# Substitutions in a nanobody against yeast AIM33

An arginine sits on a strand of the target, followed directly by two tyrosines, so that a positive charge lies beside a pair of aromatic rings. The target is the FAD-binding FR-type domain of AIM33, an uncharacterized oxidoreductase from Saccharomyces cerevisiae, and the binder is a 125-residue nanobody.

Target sequence: NKWVALPLSKKTRISRNTSLYCFKLKYPFERLHIPMGYHLAVRVTINGERLVRYYTPVNVPNTEGHLELVVKTYKHGVVSKYFDKLKIRQYVEFKGPLGELEYD

Starting nanobody: EVQLVESGGGLVQPGGSLTLSCAASGFNFRFVGMAWYRQAPGKKRELVAGITFAGKTEYMDSVKGRFTISRDNAKNSVYLQMNSLRAEDTAVYYCATDLETSDADLDDPEDLNLWGQGTLVTVSS

Folding the sequences together gives this model.
């Protein structure tokens, strides 16, 4: 329910404009459970402004200790361009998952 | 089921108006941007209007001032109000989105991974 800052631990280029970003969770046994149709809120600070975009993680069931995002860099994207410049050990803030609470 | 369903197309005279609707289901609509595209026979699919998750809009030049895109997150729907219709507006109209992020470019159809079946708009006298 709160913003959690997580460090980038691995960045793997998949294609010309798309990479897999792996962020280290606080505990190595931690698992994320992200139901279909849910998003995480991703927050970054650019030029003193906090900006939020929503992403669906690609974690498989039983993945422990990390949060995985596949991020395509878009021509006019904001957060995706920030990710493209992101270096190992830099922090990004996350909140979620978001989605299911709207249906209750 | 994850889907987009367009409605509201039909036959209209030049100068007339139509409202298109796109109903979304199976995903959390409020976190993604939505776009209307159109495709006339023999032509490429082109962006008509887009609206971000935050409500910012964009339009192709030929429809600015005539078309208005809007969204209703409570109804999981996006709309295209089309006024002052012209013969060149005749096309199949599609709504589309990227299910995976709110940061996708709405003006590049290869960045969009969910499309409706389309609704036909015919403008003729």
């Amino acid at each position: 329910n709160k913003w959690v800052a997580l460090p980038l631990s691995k960045k793997t280029r998949i294609s010309r404009n798309t990479s897999l970003y792996c962020f280290k969770l606080k505990y190595p046994f931690e698992r994320l459970h992200i139901p279909m149709g849910y998003h995480l809120a991703v927050r970054v600070t650019i030029n003193g402004e906090r900006l939020v975009r929503y992403y669906t993680p690609v974690n498989v069931p039983n993945t422990e200790g990390h949060l995985e995002l596949v991020v395509k860099t878009y021509k006019h994207g904001v957060v995706s361009k920030y990710f493209d410049k992101l270096k190992i050990r830099q922090y990004v803030e996350f909140k979620g998952p978001l989605g299911e609470l709207e249906y209750d | 089921e994850v889907q987009l369903v367009e409605s509201g197309g039909g036959l209209v005279q030049p100068g007339g108006s139509l409202t298109l609707s796109c109903a979304a289901s199976g995903f959390n609509f409020r976190f993604v941007g939505m776009a209307w595209y159109r495709q006339a026979p023999g032509k490429k699919r082109e962006l008509v209007a887009g609206i971000t998750f935050a409500g910012k809009t964009e339009y192709m030049d030929s429809v600015k001032g005539r078309f208005t895109i809007s969204r209703d997150n409570a109804k999981n729907s996006v709309y295209l109000q089309m006024n002052s219709l012209r013969a060149e507006d005749t096309a199949v109209y599609y709504c589309a989105t990227d299910l995976e992020t709110s940061d996708a470019d709405l003006d590049d159809p290869e960045d969009l991974n969910l499309w409706g079946q389309g609704t036909l708009v015919t403008v003729s006298s």

Numbering runs sequentially along each chain and follows no antibody scheme. Every structure and every change in binding here is computed rather than measured. The starting design, which the model cannot place reliably on the target, is our first running best.

## D107R

We begin by reversing a charge in the binder's CDR3, where D107 has no contacts we can trust. Is the D107R design predicted to bind less well than the running best? Yes, less well. Its placement is also uncertain, so contacts cannot tell us why.

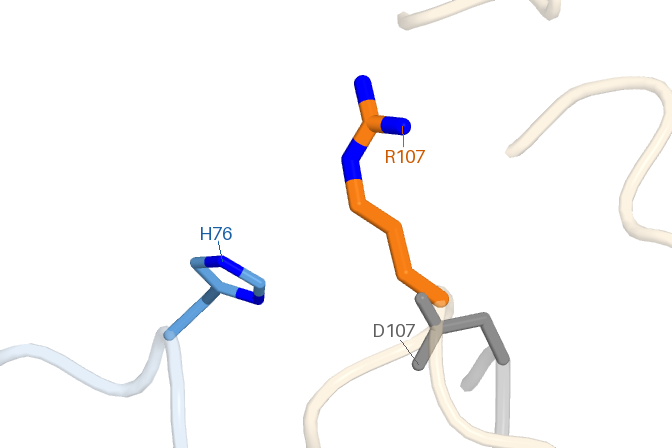
D107R is shown near target H76, with the old side chain gray, the new one orange and the target blue. These views use one predicted model apiece and draw its polar contacts as dashes; the text goes by what most predictions agree on, which may be fewer bonds.

## D105M

Binder D105, another CDR3 aspartate with unknown partners, becomes a hydrophobic methionine. Would you call D105M a gain or a loss for predicted binding? Seemingly a loss. No dependable pose emerges, and the cause remains open.

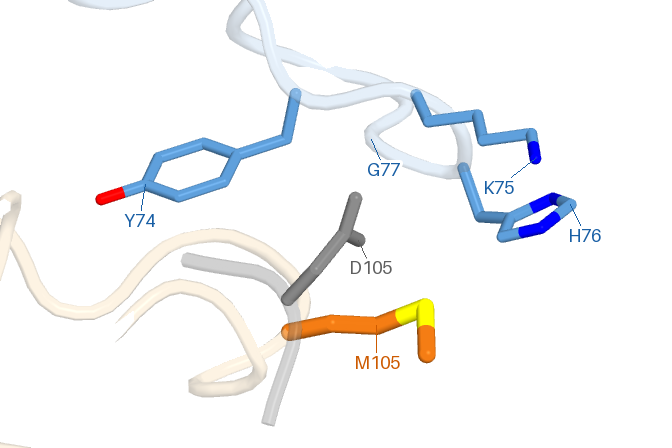
D105M is shown with target Y74, K75, H76 and G77.

## D105R

The same aspartate now becomes a long, positive arginine. Does D105R give better predicted affinity than the running best has? No, poorer affinity. Again there is no reliable interface to interpret, and D105 stays.

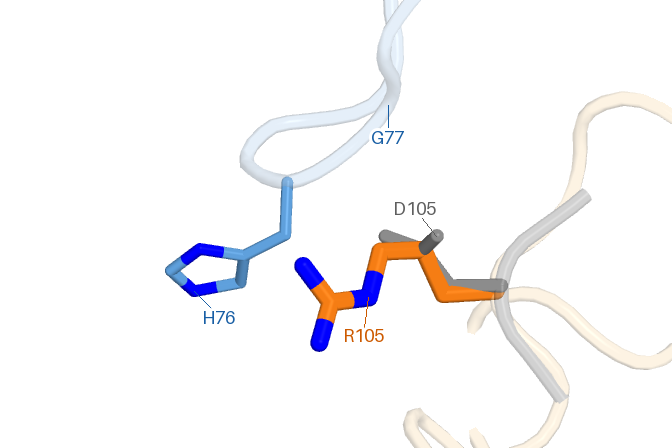
D105R appears beside target H76 and G77, with the old binder laid onto the new pose.

## D111N

Binder D111 in CDR3, likewise without known contacts, trades its acid for an amide. Do we expect the D111N design to bind less well than the running best? No, it is predicted to bind better.

A credible pose now appears, with N111 hydrogen-bonding to target K72 and resting against target Y74. An acid might seem the natural partner for a lysine, but a neutral amide may be easier to strip of water beside an aromatic ring. D111N is carried forward.

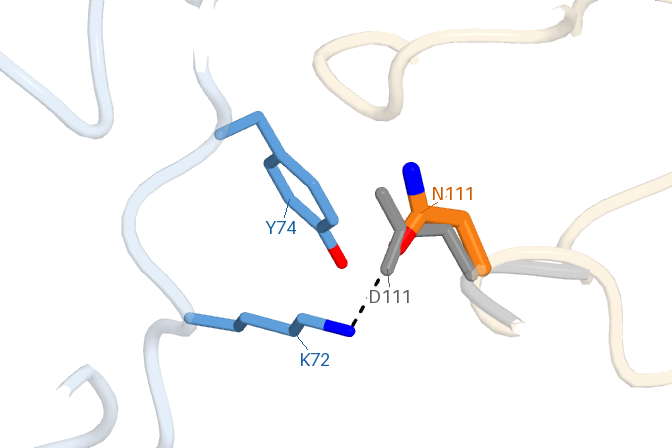
D111N is shown with target K72 and Y74.

## N28L

In CDR1, binder N28 shares a backbone hydrogen bond with target G37 and touches target G99. Is N28L, in your view, a gain or a loss? By the prediction, a large loss. The model can no longer settle on a pose. Leucine is close to asparagine in size, which suggests that the polar amide matters here.

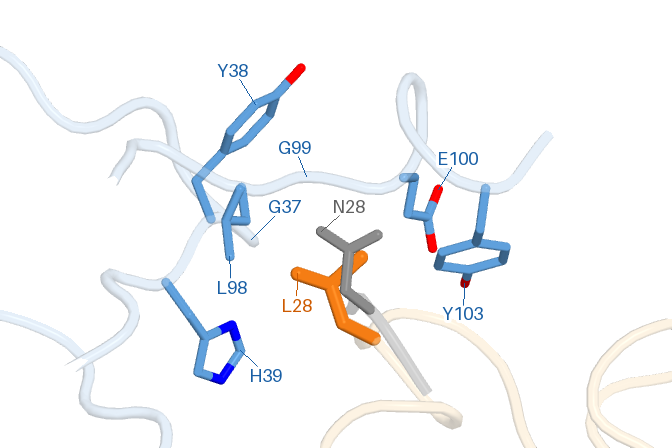
N28L is shown among target residues including G37, Y38, H39, L98 and G99.

## A104W

Binder A104 in CDR3 sets its methyl group against target Y74. Does the broad ring introduced by A104W improve computed affinity? No, it is far poorer. The placement becomes unreliable, plausibly because tryptophan needs more room than the space beside the tyrosine allows.

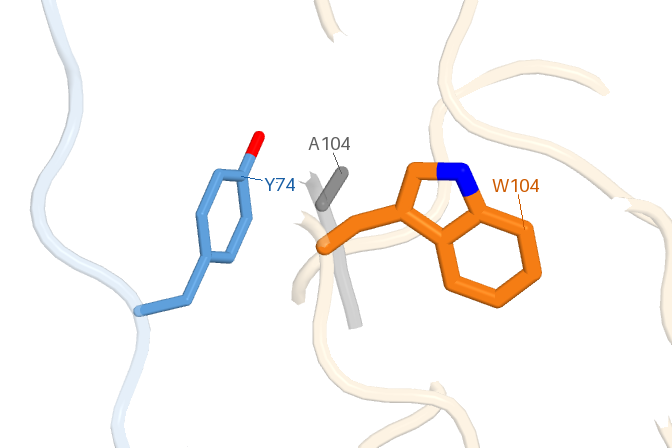
A104W is shown beside target Y74.

## L99G

Binder L99 in CDR3 hydrogen-bonds to target H39 through its backbone. Does L99G, which removes the side chain, weaken modelled binding? Yes, it does, and the pose becomes uncertain. Glycine could make the same backbone bond, so the trouble may be its flexibility, which makes a loop harder to hold in shape.

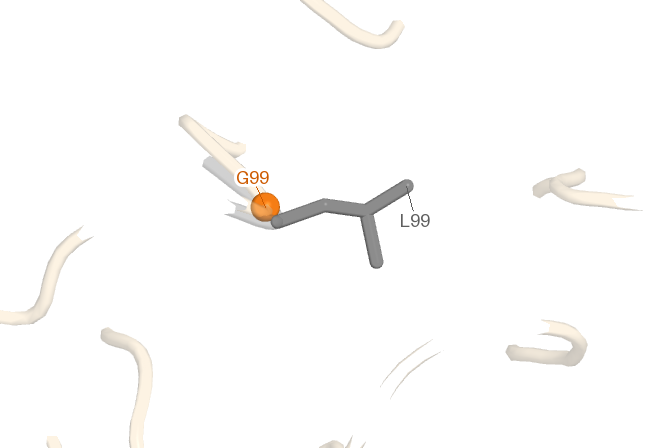
L99G is shown with no target residue close enough to be drawn.

## E100M

Binder E100 in CDR3 pairs its backbone with that of target T56. Would you judge E100M a gain or a loss? Seemingly a large gain in predicted binding.

M100 keeps the backbone bond and lays its side chain against target M36 and T56. Elsewhere, binder N28, L99 and D103 gain packing against target Y38, M36 and Y55 respectively, while binder D98 loses a hydrogen bond to target Y74. A flexible, nonpolar chain probably suits the surface around M36 better than a carboxylate, which prefers water. E100M joins D111N in the running best.

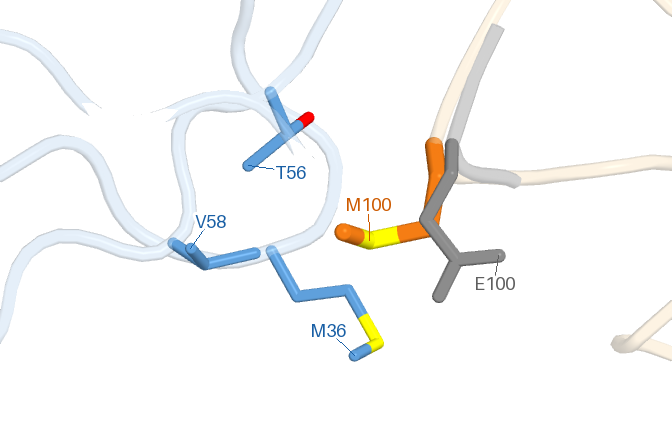
E100M is shown with target M36, T56 and V58.

## T101G

Next along CDR3, binder T101 hydrogen-bonds to the backbone of target Y54 and nestles against target Y55 and Y74. Does T101G bring better predicted affinity? No, far poorer affinity. No trustworthy pose remains. Threonine offers a hydroxyl for the backbone and a methyl for the rings, and losing both probably unseats this stretch of the loop.

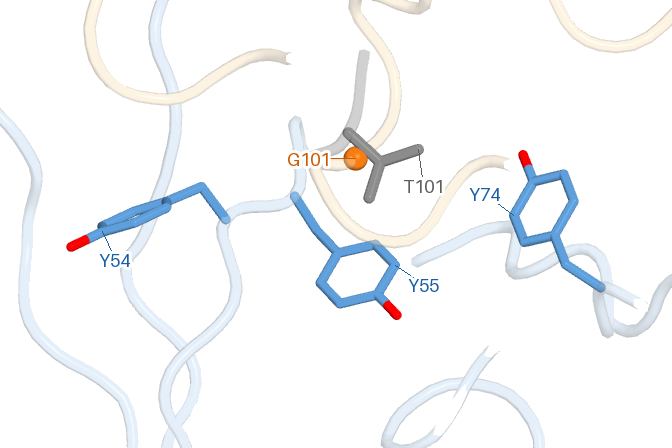
T101G is shown with target Y54, Y55 and Y74.

## D105S

In the running best, binder D105 hydrogen-bonds to the backbone of target K75 and H76 and leans on H76. Is the D105S design predicted to bind less well? Yes, much less well.

Serine keeps both contacts with H76 but loses K75. Among other shifts, binder D103 gives up its hydrogen bond and packing with target Y55. A short hydroxyl apparently cannot span this target loop as a carboxylate does, and the losses with methionine and arginine also fit a preference for aspartate.

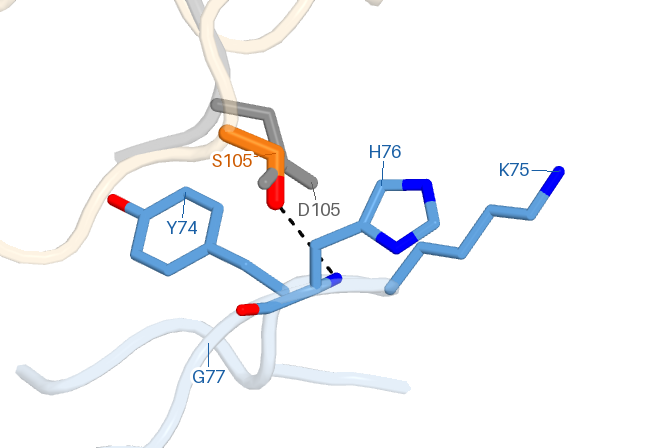
D105S is shown alongside target Y74, K75, H76 and G77.

## F31L

Binder F31 in CDR1 fits against target H39, Y54 and L98. Is F31L a gain or a loss for modelled binding? Seemingly a loss. Leucine reaches the same residues, although binder N28 shifts from target Y38 to G99 and binder D103 leaves target Y74. A flat ring probably matches the histidine and tyrosine better than a branched chain does.

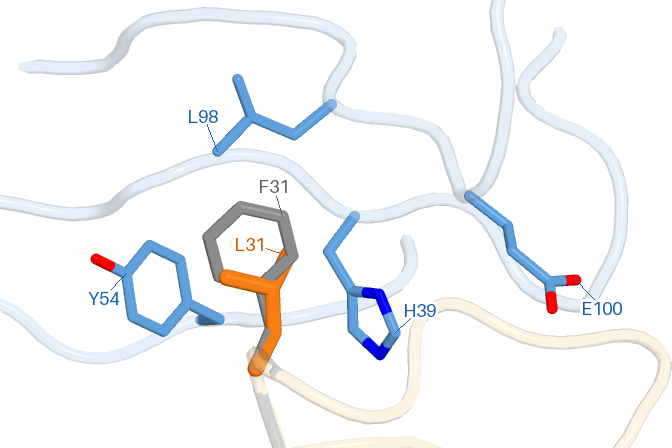
F31L is shown with target H39, Y54, L98 and E100.

## N28M

Binder N28 now touches target Y38 and hydrogen-bonds to the backbone of target L98, besides its backbone pairing with G37. Does N28M give better computed affinity than the running best has? No, far poorer.

Methionine retains the G37 bond and lies against target H39, G99 and E100, but the L98 bond is gone, and binder F27 loses touch with G37. The new packing seems a poor exchange for a well-placed hydrogen bond.

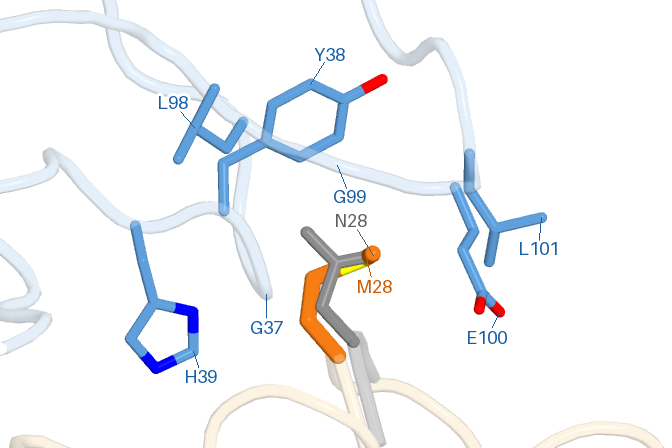
N28M is shown among target residues including G37, H39, L98, G99 and E100.

## N28Y

The same asparagine, with its links to target G37, Y38 and L98, now becomes tyrosine. Should we expect N28Y to bind less well? Yes, the model has it binding far less well.

The ring meets target G99 and E100, but neither hydrogen bond survives. Taken with leucine and methionine, this suggests that the position needs a compact amide able to bond to the target's backbone.

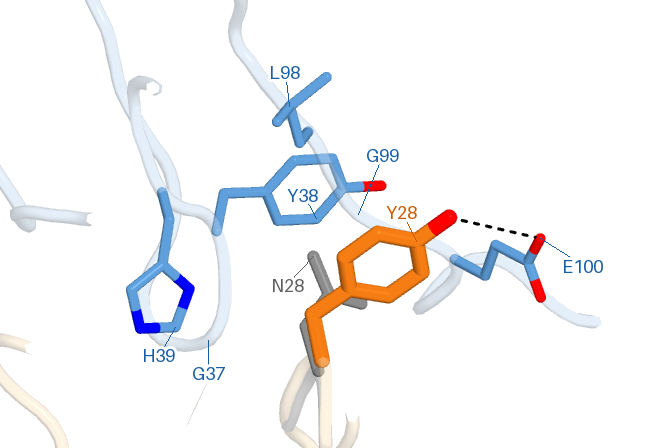
N28Y is shown with target G37, Y38, H39, L98, G99 and E100.

## L99F

Binder L99 now rests on target M36 as well as bonding through its backbone to target H39. Would you call L99F a gain or a loss? Seemingly neither, as predicted binding is about the same. Phenylalanine preserves both contacts, so either hydrophobic side chain appears to serve. The running best keeps leucine.

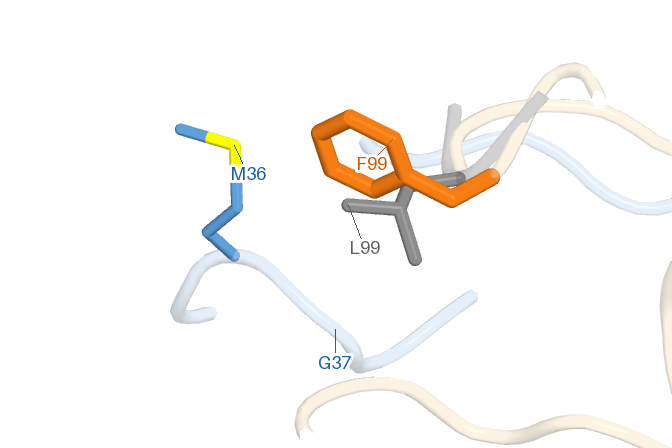
L99F is shown with target M36 and G37.

## A104S

Binder A104, still against target Y74, acquires a hydroxyl. Does A104S give better predicted affinity than the running best has? Yes, better affinity.

Serine touches the same tyrosine and adds no hydrogen bond to the target, while binder D103 loses its contact with Y74. The contacts therefore do not explain the gain, though the contrast with tryptophan suggests that small size matters. A104S is carried forward with D111N and E100M.

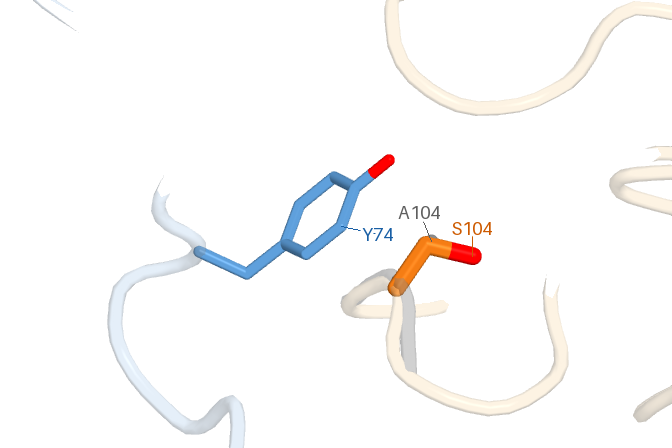
A104S is shown beside target Y74.

## D103Q

Binder D103 in CDR3 forms a salt bridge with target R53 and hydrogen-bonds to target Y55, S80 and the backbone of the helical V78, V79 and S80. Is the D103Q design predicted to bind less well? Yes, far less well.

The model no longer places the binder with confidence. Backbone NH groups at the start of a helix welcome a negative charge, as does arginine, and neutral glutamine probably satisfies neither as fully.

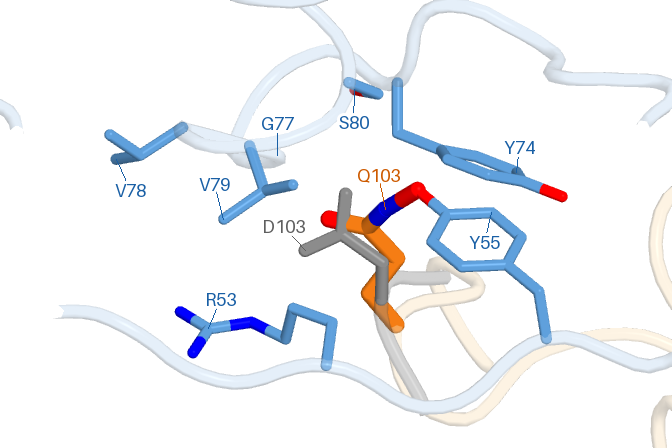
D103Q is shown with target R53, Y55, Y74 and G77 through S80.

## D103E

Now the aspartate between target R53 and the helix is lengthened by one carbon. Is D103E a gain or a loss for computed binding? Seemingly a wash.

Glutamate keeps the salt bridge and the hydrogen bonds to the helix, giving up target Y55 and touching target Y74 instead. Since glutamine has nearly the same shape, charge is the likely difference between them. The running best retains aspartate.

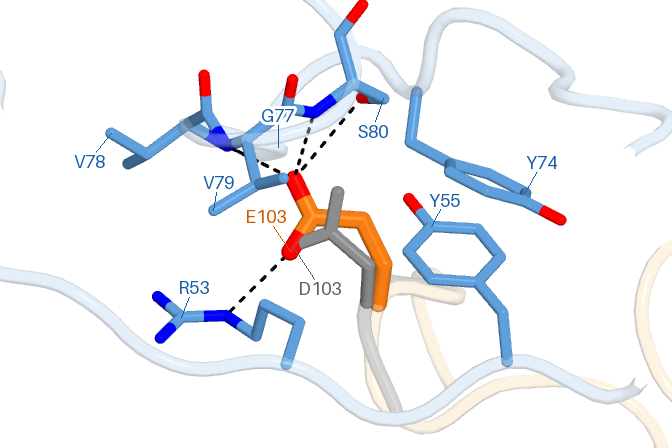
D103E is shown with target R53, Y55, Y74 and G77 through S80.

## F31I

We return to binder F31, whose ring meets target H39, Y54 and L98. Does F31I improve predicted affinity? No, it is far poorer.

Isoleucine touches H39 and Y54 but misses L98, and binder N28 loses both its bond to L98 and its contact with target Y38. Branching close to the backbone may leave isoleucine short of a surface that leucine still reaches, which would account for the larger loss.

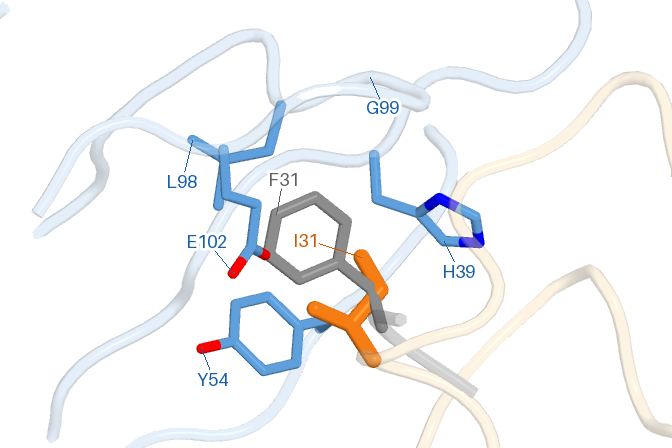
F31I is shown with target H39, Y54, L98, G99 and E102.

## D103L

Binder D103, bonded to target R53, Y55 and the helix, becomes a leucine of similar shape. Does the D103L design bind less well in the model? Yes, far less well. Its pose is unreliable. Leucine's side chain can form neither a salt bridge nor hydrogen bonds, which supports the inference that this pocket needs an acid.

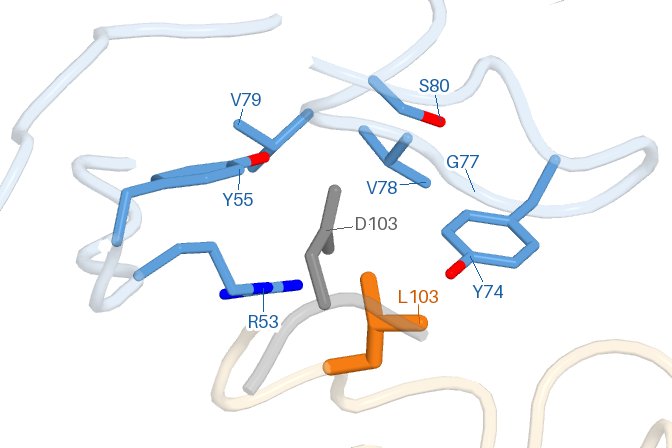
D103L is shown with target R53, Y55, Y74 and G77 through S80.

## The overall best and what this target wants

The best design carries E100M, A104S and D111N. It has a confidently modelled interface and is predicted to bind far better than the start.

Final sequence: EVQLVESGGGLVQPGGSLTLSCAASGFNFRFVGMAWYRQAPGKKRELVAGITFAGKTEYMDSVKGRFTISRDNAKNSVYLQMNSLRAEDTAVYYCATDLMTSDSDLDDPENLNLWGQGTLVTVSS

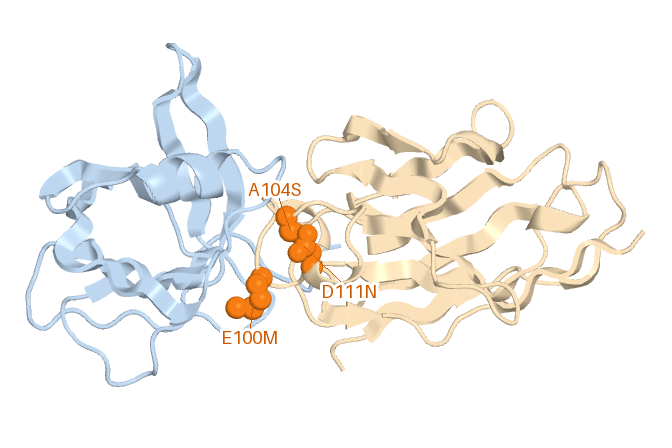
The whole final complex is shown with the target pale blue, the binder pale orange and the side chains of binder M100, S104 and N111 as orange spheres.

The predictions favor an interface carried mainly by CDR3. They call for an acid at binder position 103, either aspartate or glutamate, facing target R53 and the helix from V78 to S80. Around it they favor methionine at 100 against target M36, threonine at 101 among the target's tyrosines, and aspartate at 105 along the backbone of target K75 and H76. Beside target Y74, they prefer a small serine at 104 and a neutral asparagine at 111. Binder position 99 accepts leucine or phenylalanine.

In CDR1, the predictions favor asparagine at 28 for bonding to the target's backbone, and phenylalanine at 31 across target H39, Y54 and L98.

They weigh against glycine at binder positions 99 and 101, a neutral residue at 103, great bulk at 104, replacing the aspartate at 105, and arginine at 107. They also discourage trading the ring at 31 for a branched chain, or the amide at 28 for a more hydrophobic group.